Scientist: The target is bacterial small ribosomal subunit protein uS9: MAVQYYEGIGRRKCATARVRILSGSGNFIVNDKNLGDYFTRFGDQETILAPFDATGETRSQYDVSVLVNGGGVTGQTDAVQLGLARAFVKMNSDYISVLRKAKLVTRDPRVKERKKPGLKRARKAPTYTKR

The starting antibody Fv, numbered sequentially along each chain, is: VH: EVQLVQSGAEVKMPGESLKISCEVSGYSGTYVRLGWVRQMPGKGLEWMGIINLDNSYARYSPSFQGQVTISADKSISTAYLQWSSLKASDTAMYYCTRSELDPDSLLFFSGDLDYWGQGTLVTVSS VL: AIQLTQSPSSLSASVGDRVTITCRASQGIYNLLAWYQQKPGKAPKLLIYDASTLQRGVPSRFSGSGFGTDFTLTISSLQPEDFAIYYCQQTLRFPGTFGQGTRVEIK

Predicted starting complex, target first:
């Protein structure tokens, strides 16, 4: 059975963001926090959400989850924006022109297969006694 | 082995405050999340809220938002569930359970609850 | 929020019977459904995750199936120790909603 999501990878300076989107109810989680609680600077959320504006997609119809590491806040903000734009391109390749016009996406040399369905469970046996 | 150890049973009067605890041991990873589940007498399981021990960020189920406070002390790997003023309707068993962030899961969230505390029975009688 | 409705609410069966419990989600949740067993006075125990994957240490008589909105837990040959309440839970997004439970009683 298939679970369909779209993943974009954004990298800016030393920051790397993995961004996943699927149909949902408007949740936007970054490193286990709500978007506004992780990126608190004025303008950060607007910067990150620009791909929604450019594509005309409605935020309330999607769930977005992000793992981001490295760099500073500006690098992370930019990495998340790029990752989200790339996820939209994977979802619908017709978005590439509008996203490029808005300068929200560049070519990603690693754009290939999307992750297929059948999420693996990551839970482990007790680690400190078995390793 | 991962263990979740909850504080002991409580008998309280309406209007009193209460703070119960859940300590996780045997786990050395990051992104440990502890959740609270209520089970009223003879009733089913109700998800109350969850807290990430690394950043102390709590999220609540809508019906419990504003009704309880969930907090954490990372230095002792402990989460807390707290009432400012107990009601008789708060009489229930309260379970602590673990959820972990999974980079390979769909939304980086693994909602399965593989470890549970023993439960804390809270009795609020008038 | 995503609601889960279990059927039946209770059932009685004999040792050795095949028991089937269903869980219906109010919206599609893919295969992201867990099943729990709770015995009297005990914490719930995870049986099955991702609809069909058996948790470590759970007997092979337990199995699960389903995708989307309709899910099934099956006990192929009921044993005396299987007297319990069974809960489904959606694991797609917080809050991970539980079904109302199914009580399995020995006839």
């Amino acid at each position: 059975m298939a679970v369909q999501y779209y993943e974009g990878i954004g990298r800016r300076k030393c920051a790397t963001a993995r961004v996943r989107i699927l149909s949902g109810s408007g949740n936007f989680i970054v490193n286990d926090k709500n978007l506004g609680d992780y990126f608190t600077r004025f303008g950060d959320q607007e910067t990150i959400l620009a791909p929604f504006d450019a594509t005309g997609e409605t935020r309330s119809q999607y769930d977005v989850s992000v793992l981001v590491n490295g760099g500073g806040v500006t690098g992370q903000t930019d990495a998340v924006q790029l990752g989200l734009a790339r996820a939209f391109v994977k979802m619908n390749s017709d978005y590439i022109s509008v996203l490029r016009k808005a300068k929200l996406v560049t070519r990603d040399p690693r754009v290939k297969e999307r992750k297929k369905p059948g999420l693996k469970r990551a839970r482990k046996a007790p680690t400190y006694t078995k390793r | 082995e991962v263990q979740l150890v909850q504080s002991g049973a409580e008998v309280k009067m309406p209007g009193e405050s209460l703070k119960i605890s859940c300590e996780v041991s045997g786990y050395s990873g990051t992104y440990v999340r502890l959740g609270w589940v209520r089970q009223m007498p003879g009733k089913g399981l109700e998800w109350m809220g969850i807290i990430n021990l690394d950043n102390s960020y709590a999220r609540y189920s809508p019906s419990f938002q504003g009704q309880v406070t969930i907090s954490a002390d990372k230095s002792i790997s402990t989460a807390y569930l707290q009432w400012s003023s107990l009601k008789a309707s708060d009489t229930a068993m309260y379970y602590c359970t673990r959820s972990e962030l999974d980079p390979d899961s769909l939304l980086f969230f693994s909602g399965d609850l593989d470890y549970w505390g023993q439960g804390t029975l809270v009795t609020v009688s008038s | 929020a995503i609601q889960l409705t279990q059927s039946p609410s209770s059932l009685s069966a004999s040792v050795g019977d095949r028991v089937t419990i269903t869980c219906r989600a109010s919206q599609g949740i893919y295969n992201l459904l867990a099943w729990y067993q709770q015995k009297p006075g005990k914490a719930p125990k995870l049986l099955i995750y991702d609809a069909s994957t058996l948790q470590r240490g759970v007997p092979s008589r337990f199995s699960g199936s389903g995708f989307g909105t309709d899910f099934t837990l099956t006990i192929s040959s009921l044993q005396p120790e299987d007297f319990a309440i069974y809960y489904c839970q959606q694991t797609l997004r917080f809050p991970g909603t539980f079904g109302q439970g199914t009580r399995v009683e020995i006839k």

Colleague: All structures and changes in binding here are predictions, not measurements.

Scientist: What do heavy-chain L101R, D104V and S105Y do together?

Colleague: That design comes out far behind the start in the prediction. Originally, heavy-chain L101 rests against target L67, D104 grazes target R20 and L119, and the S105 backbone hydrogen-bonds to R20. The variant has no reliable pose, so the replacements' effects can't be separated.

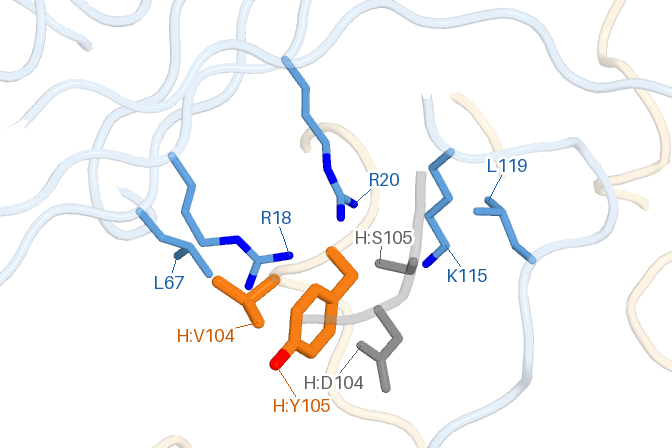
Heavy-chain D104V and S105Y overlaid on the earlier pose near target R18, R20 and L67, with old side chains gray, new ones orange and target residues blue. Dashes in these pictures mark polar contacts in a single prediction; only those that persist from model to model count as bonds in the text.

Scientist: And heavy-chain G29S?

Colleague: It falls behind in the prediction. The glycine has no stable target contact and the variant's placement is uncertain, so contacts don't explain this.

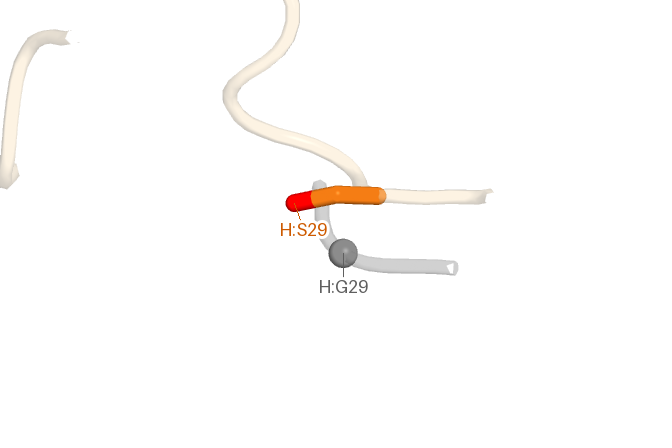
Heavy-chain G29S on the earlier pose, with no target residue close enough to draw.

Scientist: What about light-chain Y49F with R56K?

Colleague: The prediction is about level, so the start remains the running best. The pose shifts, but neither position steadily touches the target before or after.

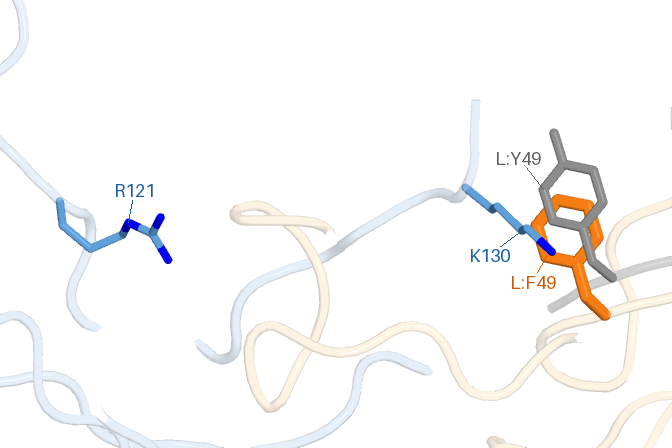
Light-chain Y49F with target R121 and K130.

Scientist: How do heavy-chain R33Y and L113D fare?

Colleague: Far behind in the prediction, with no dependable pose. Heavy-chain R33 forms a salt bridge with target D32, which neutral tyrosine cannot do. Heavy-chain L113 has no lasting target contact, though adding a charge there may also matter.

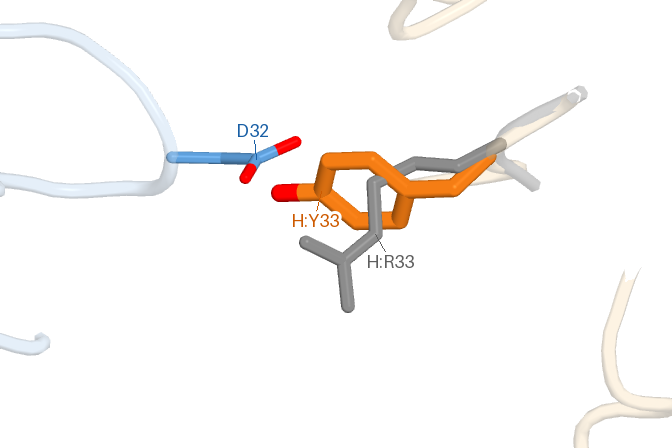
Heavy-chain R33Y on the earlier pose, beside target D32.

Scientist: And heavy-chain Y57N?

Colleague: The prediction puts it far behind. The tyrosine lies against target K33, N34 and D37, hydrogen-bonding to the last two. No clear pose emerges with asparagine, which is probably too short to supply both that surface and those bonds.

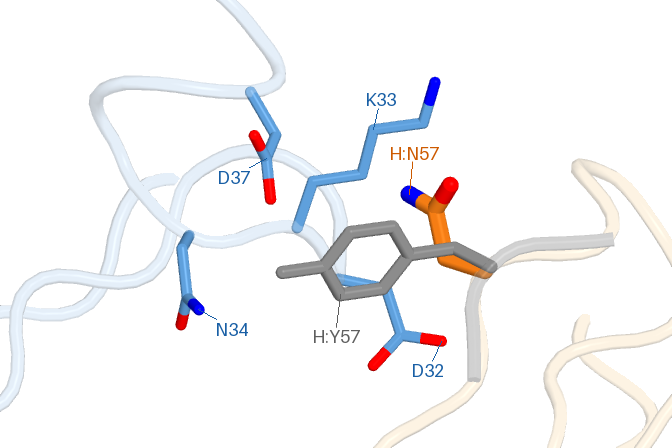
Heavy-chain Y57N on the earlier pose, with target D32, K33, N34 and D37.

Scientist: What does heavy-chain D104Y do?

Colleague: It comes out ahead in the prediction and becomes the running best. Where aspartate only brushes the target, tyrosine hydrogen-bonds through its backbone to target R20. The pose shifts: heavy-chain R59 gains hydrogen bonds to target D32 and N34, heavy-chain L106 takes over L107's bond to target S65, and heavy-chain F108 leaves target R18. The benefit may lie in this rearrangement more than in the ring.

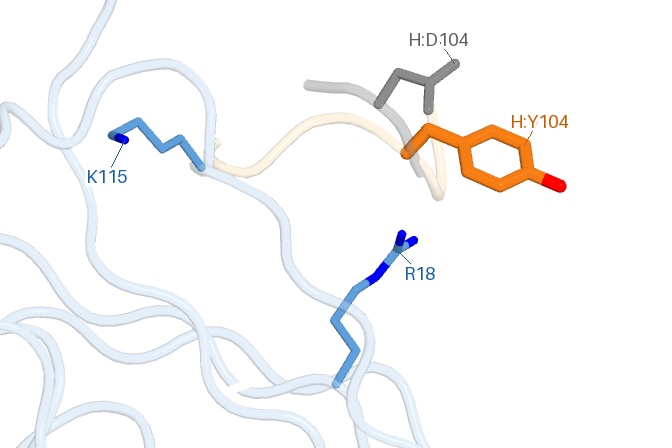
Heavy-chain D104Y with target R18 and K115.

Scientist: What if heavy-chain S105E is added?

Colleague: That lands far behind in the prediction. The serine only skims target R20, and the glutamate variant can't be placed reliably, leaving the cause unclear.

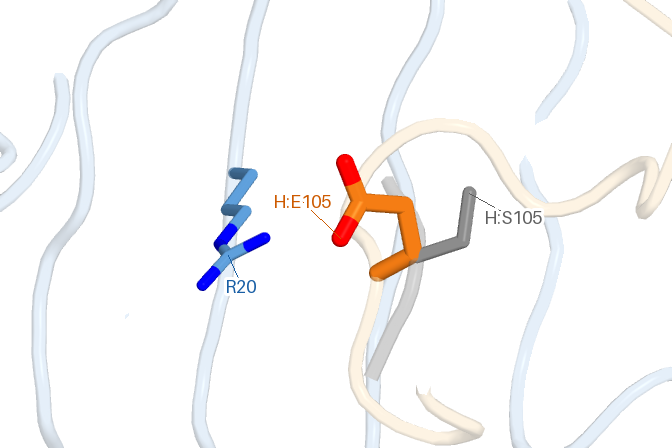
Heavy-chain S105E beside target R20.

Scientist: How about heavy-chain A58P, F109S and D112Y?

Colleague: They come out far ahead in the prediction, and all three are kept. Heavy-chain F109's contact with target I29 goes, and none of the new residues steadily touches the target. In the shifted pose, heavy-chain L107 settles against target I29 and N31 and reclaims the backbone bond to S65, while heavy-chain R59 loses its added hydrogen bonds. The effect looks indirect, and no single replacement can be credited.

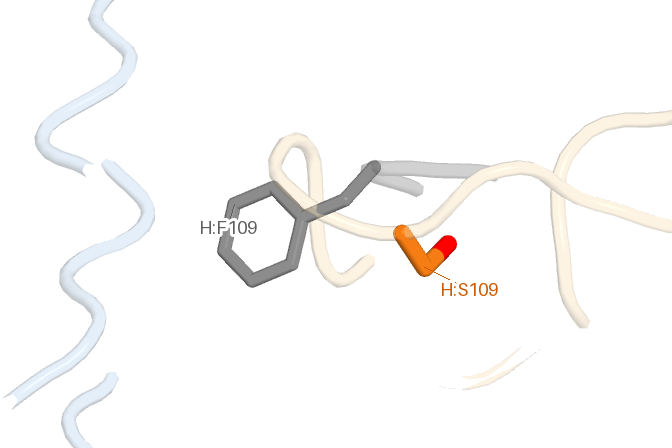
Heavy-chain F109S, with the old binder overlaid on the new pose and no target residue within drawing range.

Scientist: And heavy-chain Y104L with L107G?

Colleague: In the prediction, that design trails far behind. Heavy-chain Y104 now covers target A2, V3 and Y5 and bonds to R20; leucine keeps only V3. Glycine at 107 gives up the packing against target I29 and N31 and the bond to S65. Light-chain Y30 also leaves target L22. Either replacement could be responsible.

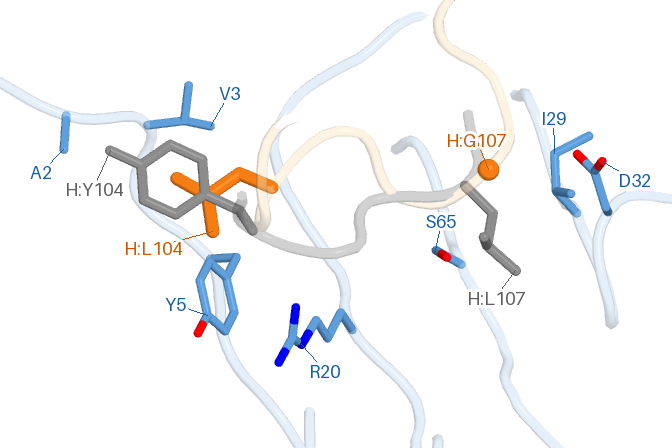
Heavy-chain Y104L and L107G with target V3, Y5, R20, I29 and S65.

Scientist: What about heavy-chain R59K and L107F?

Colleague: The pair comes out far behind in the prediction, without a trustworthy pose. Heavy-chain R59 forms a salt bridge with target D32, and lysine keeps the charge but changes the geometry. Phenylalanine might crowd leucine's place by target I29 and N31. Neither idea is isolated here.

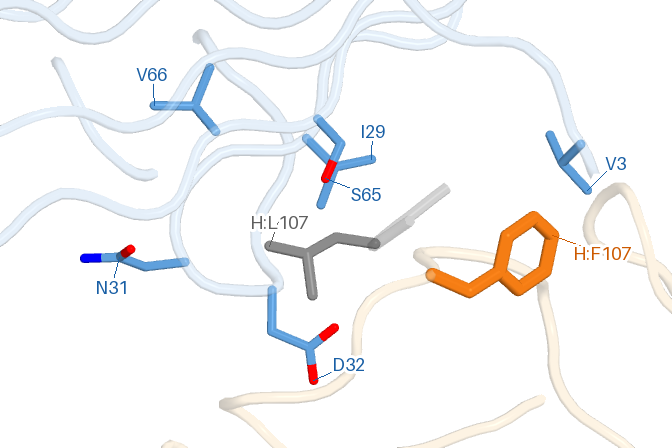
Heavy-chain L107F on the earlier pose, near target I29, N31, D32 and S65.

Scientist: And heavy-chain R33L with light-chain Y30W?

Colleague: Far behind in the prediction, again with uncertain placement. Leucine cannot keep heavy-chain R33's salt bridge to target D32, and the larger tryptophan may fit differently where light-chain Y30 meets target V3 and L22.

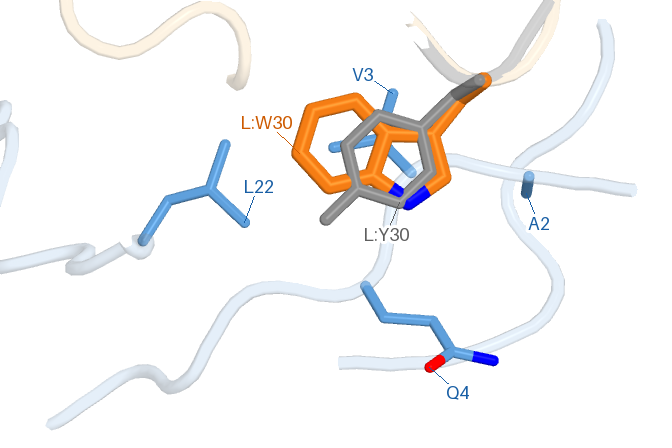
Light-chain Y30W on the earlier pose, near target A2, V3, Q4 and L22.

Scientist: What does heavy-chain S105E do in the current running best?

Colleague: Here it comes out ahead in the prediction and is carried forward. Serine's backbone bond to target S65 gives way to a backbone bond and a salt bridge with target R18, while light-chain F67 gains target A2. The same replacement fares badly earlier, so the intervening pose shift plausibly lets glutamate reach a positive partner.

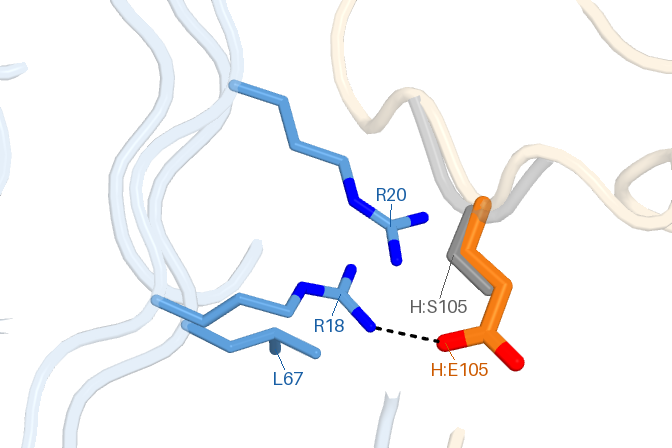
Heavy-chain S105E with target R18, R20 and L67.

Scientist: How does heavy-chain L107R fare?

Colleague: It drops behind in the prediction. Arginine retains target I29, L67 and the S65 bond, loses N31 and forms a salt bridge with D32. However, heavy-chain R59 loses its own bridge to that aspartate, and heavy-chain N52 its packing there. The added charge seems to compete for an occupied partner.

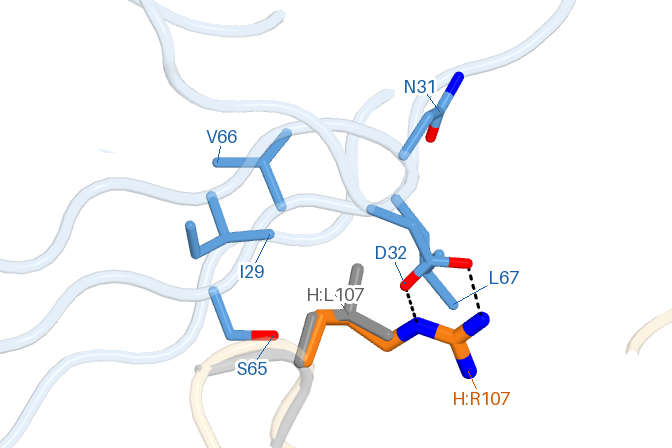
Heavy-chain L107R with target I29, N31, D32, S65 and L67.

Scientist: And light-chain R93N?

Colleague: It comes out about even in the prediction and isn't kept. Arginine bonds to the backbone of target S23 and forms a salt bridge with D63. Asparagine simply hydrogen-bonds to D63, suggesting that a neutral polar contact suffices.

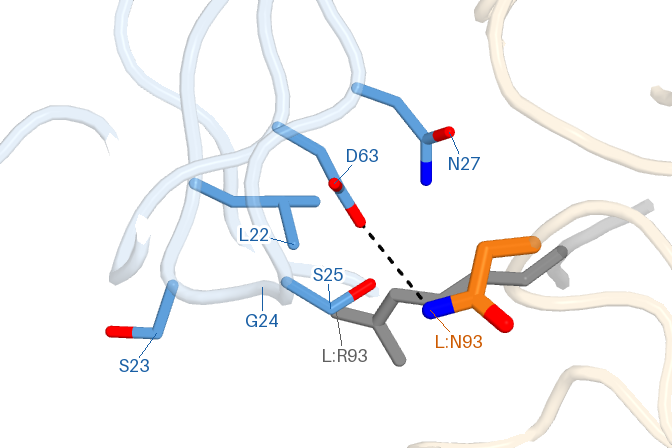
Light-chain R93N near target S23, S25 and D63.

Scientist: What about light-chain Y30L?

Colleague: The prediction places it far behind. Tyrosine spans target V3 and L22, whereas leucine reaches only V3. Light-chain L32 also loses target V3, and heavy-chain Y104 loses target A2. The broad ring probably helps hold this hydrophobic patch together.

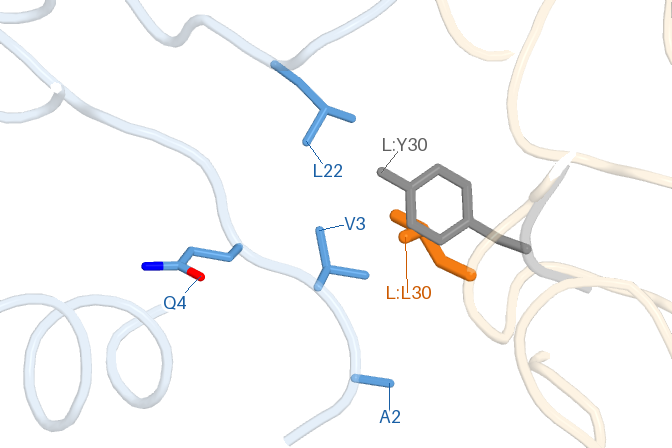
Light-chain Y30L with target A2, V3, Q4 and L22.

Scientist: And heavy-chain Y104P and F108G with light-chain Y30W?

Colleague: Together they fall far behind in the prediction. Proline loses tyrosine's packing against target A2, V3 and Y5 and its hydrogen bonds to V3 and R20. Glycine removes the ring lying across target L22, N27, D63, V64 and S65. Tryptophan keeps target V3 but trades L22 for Q4. New contacts, including light-chain R93 with target S25, apparently don't compensate.

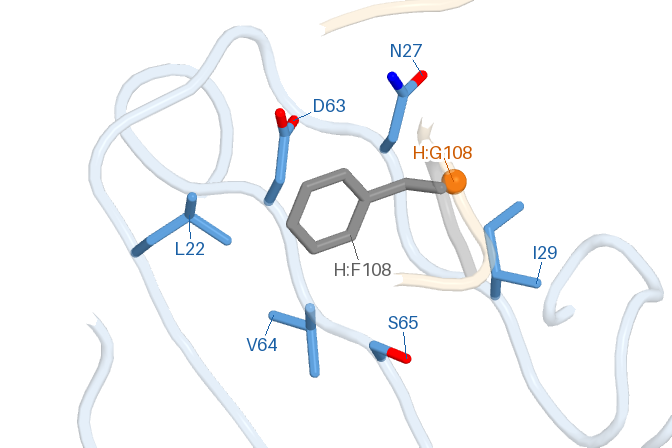
Heavy-chain F108G with target L22, N27, D63, V64 and S65.

Scientist: What do heavy-chain Y31V and Y104N do?

Colleague: They come out ahead in the prediction and are kept. Position 31 moves from target D32 to Y128, which heavy-chain L101 now touches too. Asparagine at 104 loses target A2 and the bond to V3, but preserves packing against V3 and Y5 and the backbone bond to R20. Heavy-chain R59's salt bridge disappears. Hydrophobic packing around target Y128 may outweigh these losses, though neither replacement is tested alone.

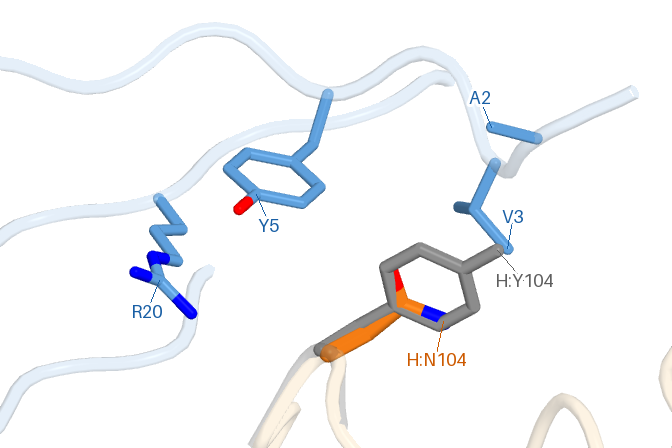
Heavy-chain Y104N with target A2, V3, Y5 and R20.

Scientist: Which design is best overall?

Colleague: That one, far ahead of the start in the prediction and with a confidently modelled interface. It carries heavy-chain Y31V, A58P, D104N, S105E, F109S and D112Y: VH: EVQLVQSGAEVKMPGESLKISCEVSGYSGTVVRLGWVRQMPGKGLEWMGIINLDNSYPRYSPSFQGQVTISADKSISTAYLQWSSLKASDTAMYYCTRSELDPNELLFSSGYLDYWGQGTLVTVSS VL: AIQLTQSPSSLSASVGDRVTITCRASQGIYNLLAWYQQKPGKAPKLLIYDASTLQRGVPSRFSGSGFGTDFTLTISSLQPEDFAIYYCQQTLRFPGTFGQGTRVEIK

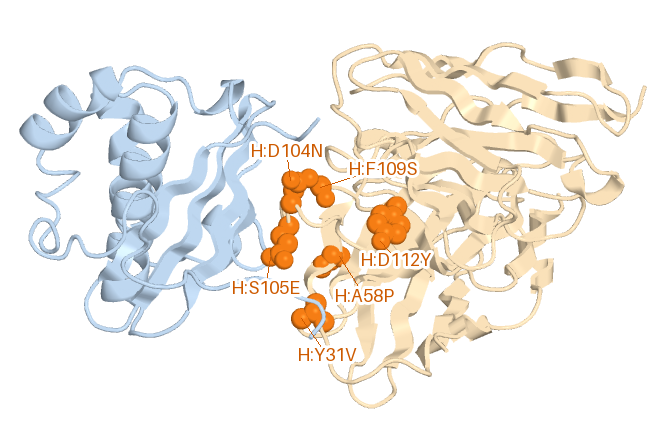
The final complex, with the target pale blue, the binder pale orange and side chains differing from the start as orange spheres.

Scientist: So what does this target want from a binder?

Colleague: The predictions favor matched charges, with heavy-chain R33 at target D32 and, where the pose permits, heavy-chain E105 at target R18. They favor aromatic rings at heavy-chain Y57, along target K33, N34 and D37, and at light-chain Y30, across target V3 and L22. Heavy-chain F108 probably belongs with them, although it is never replaced alone.

In the heavy-chain CDR3 loop, leucine at 107 suits target I29, N31 and L67, and both tyrosine and asparagine at 104 preserve the backbone bond to target R20. Aliphatic heavy-chain V31, L101 and L107 gather around target Y128, while light-chain 93 tolerates a neutral polar residue.

The predictions argue against shrinking those aromatic anchors, putting glycine or proline at the loop's contact positions, or crowding target D32 with another positive charge. They also favor reconsidering a rejected replacement once the pose has changed.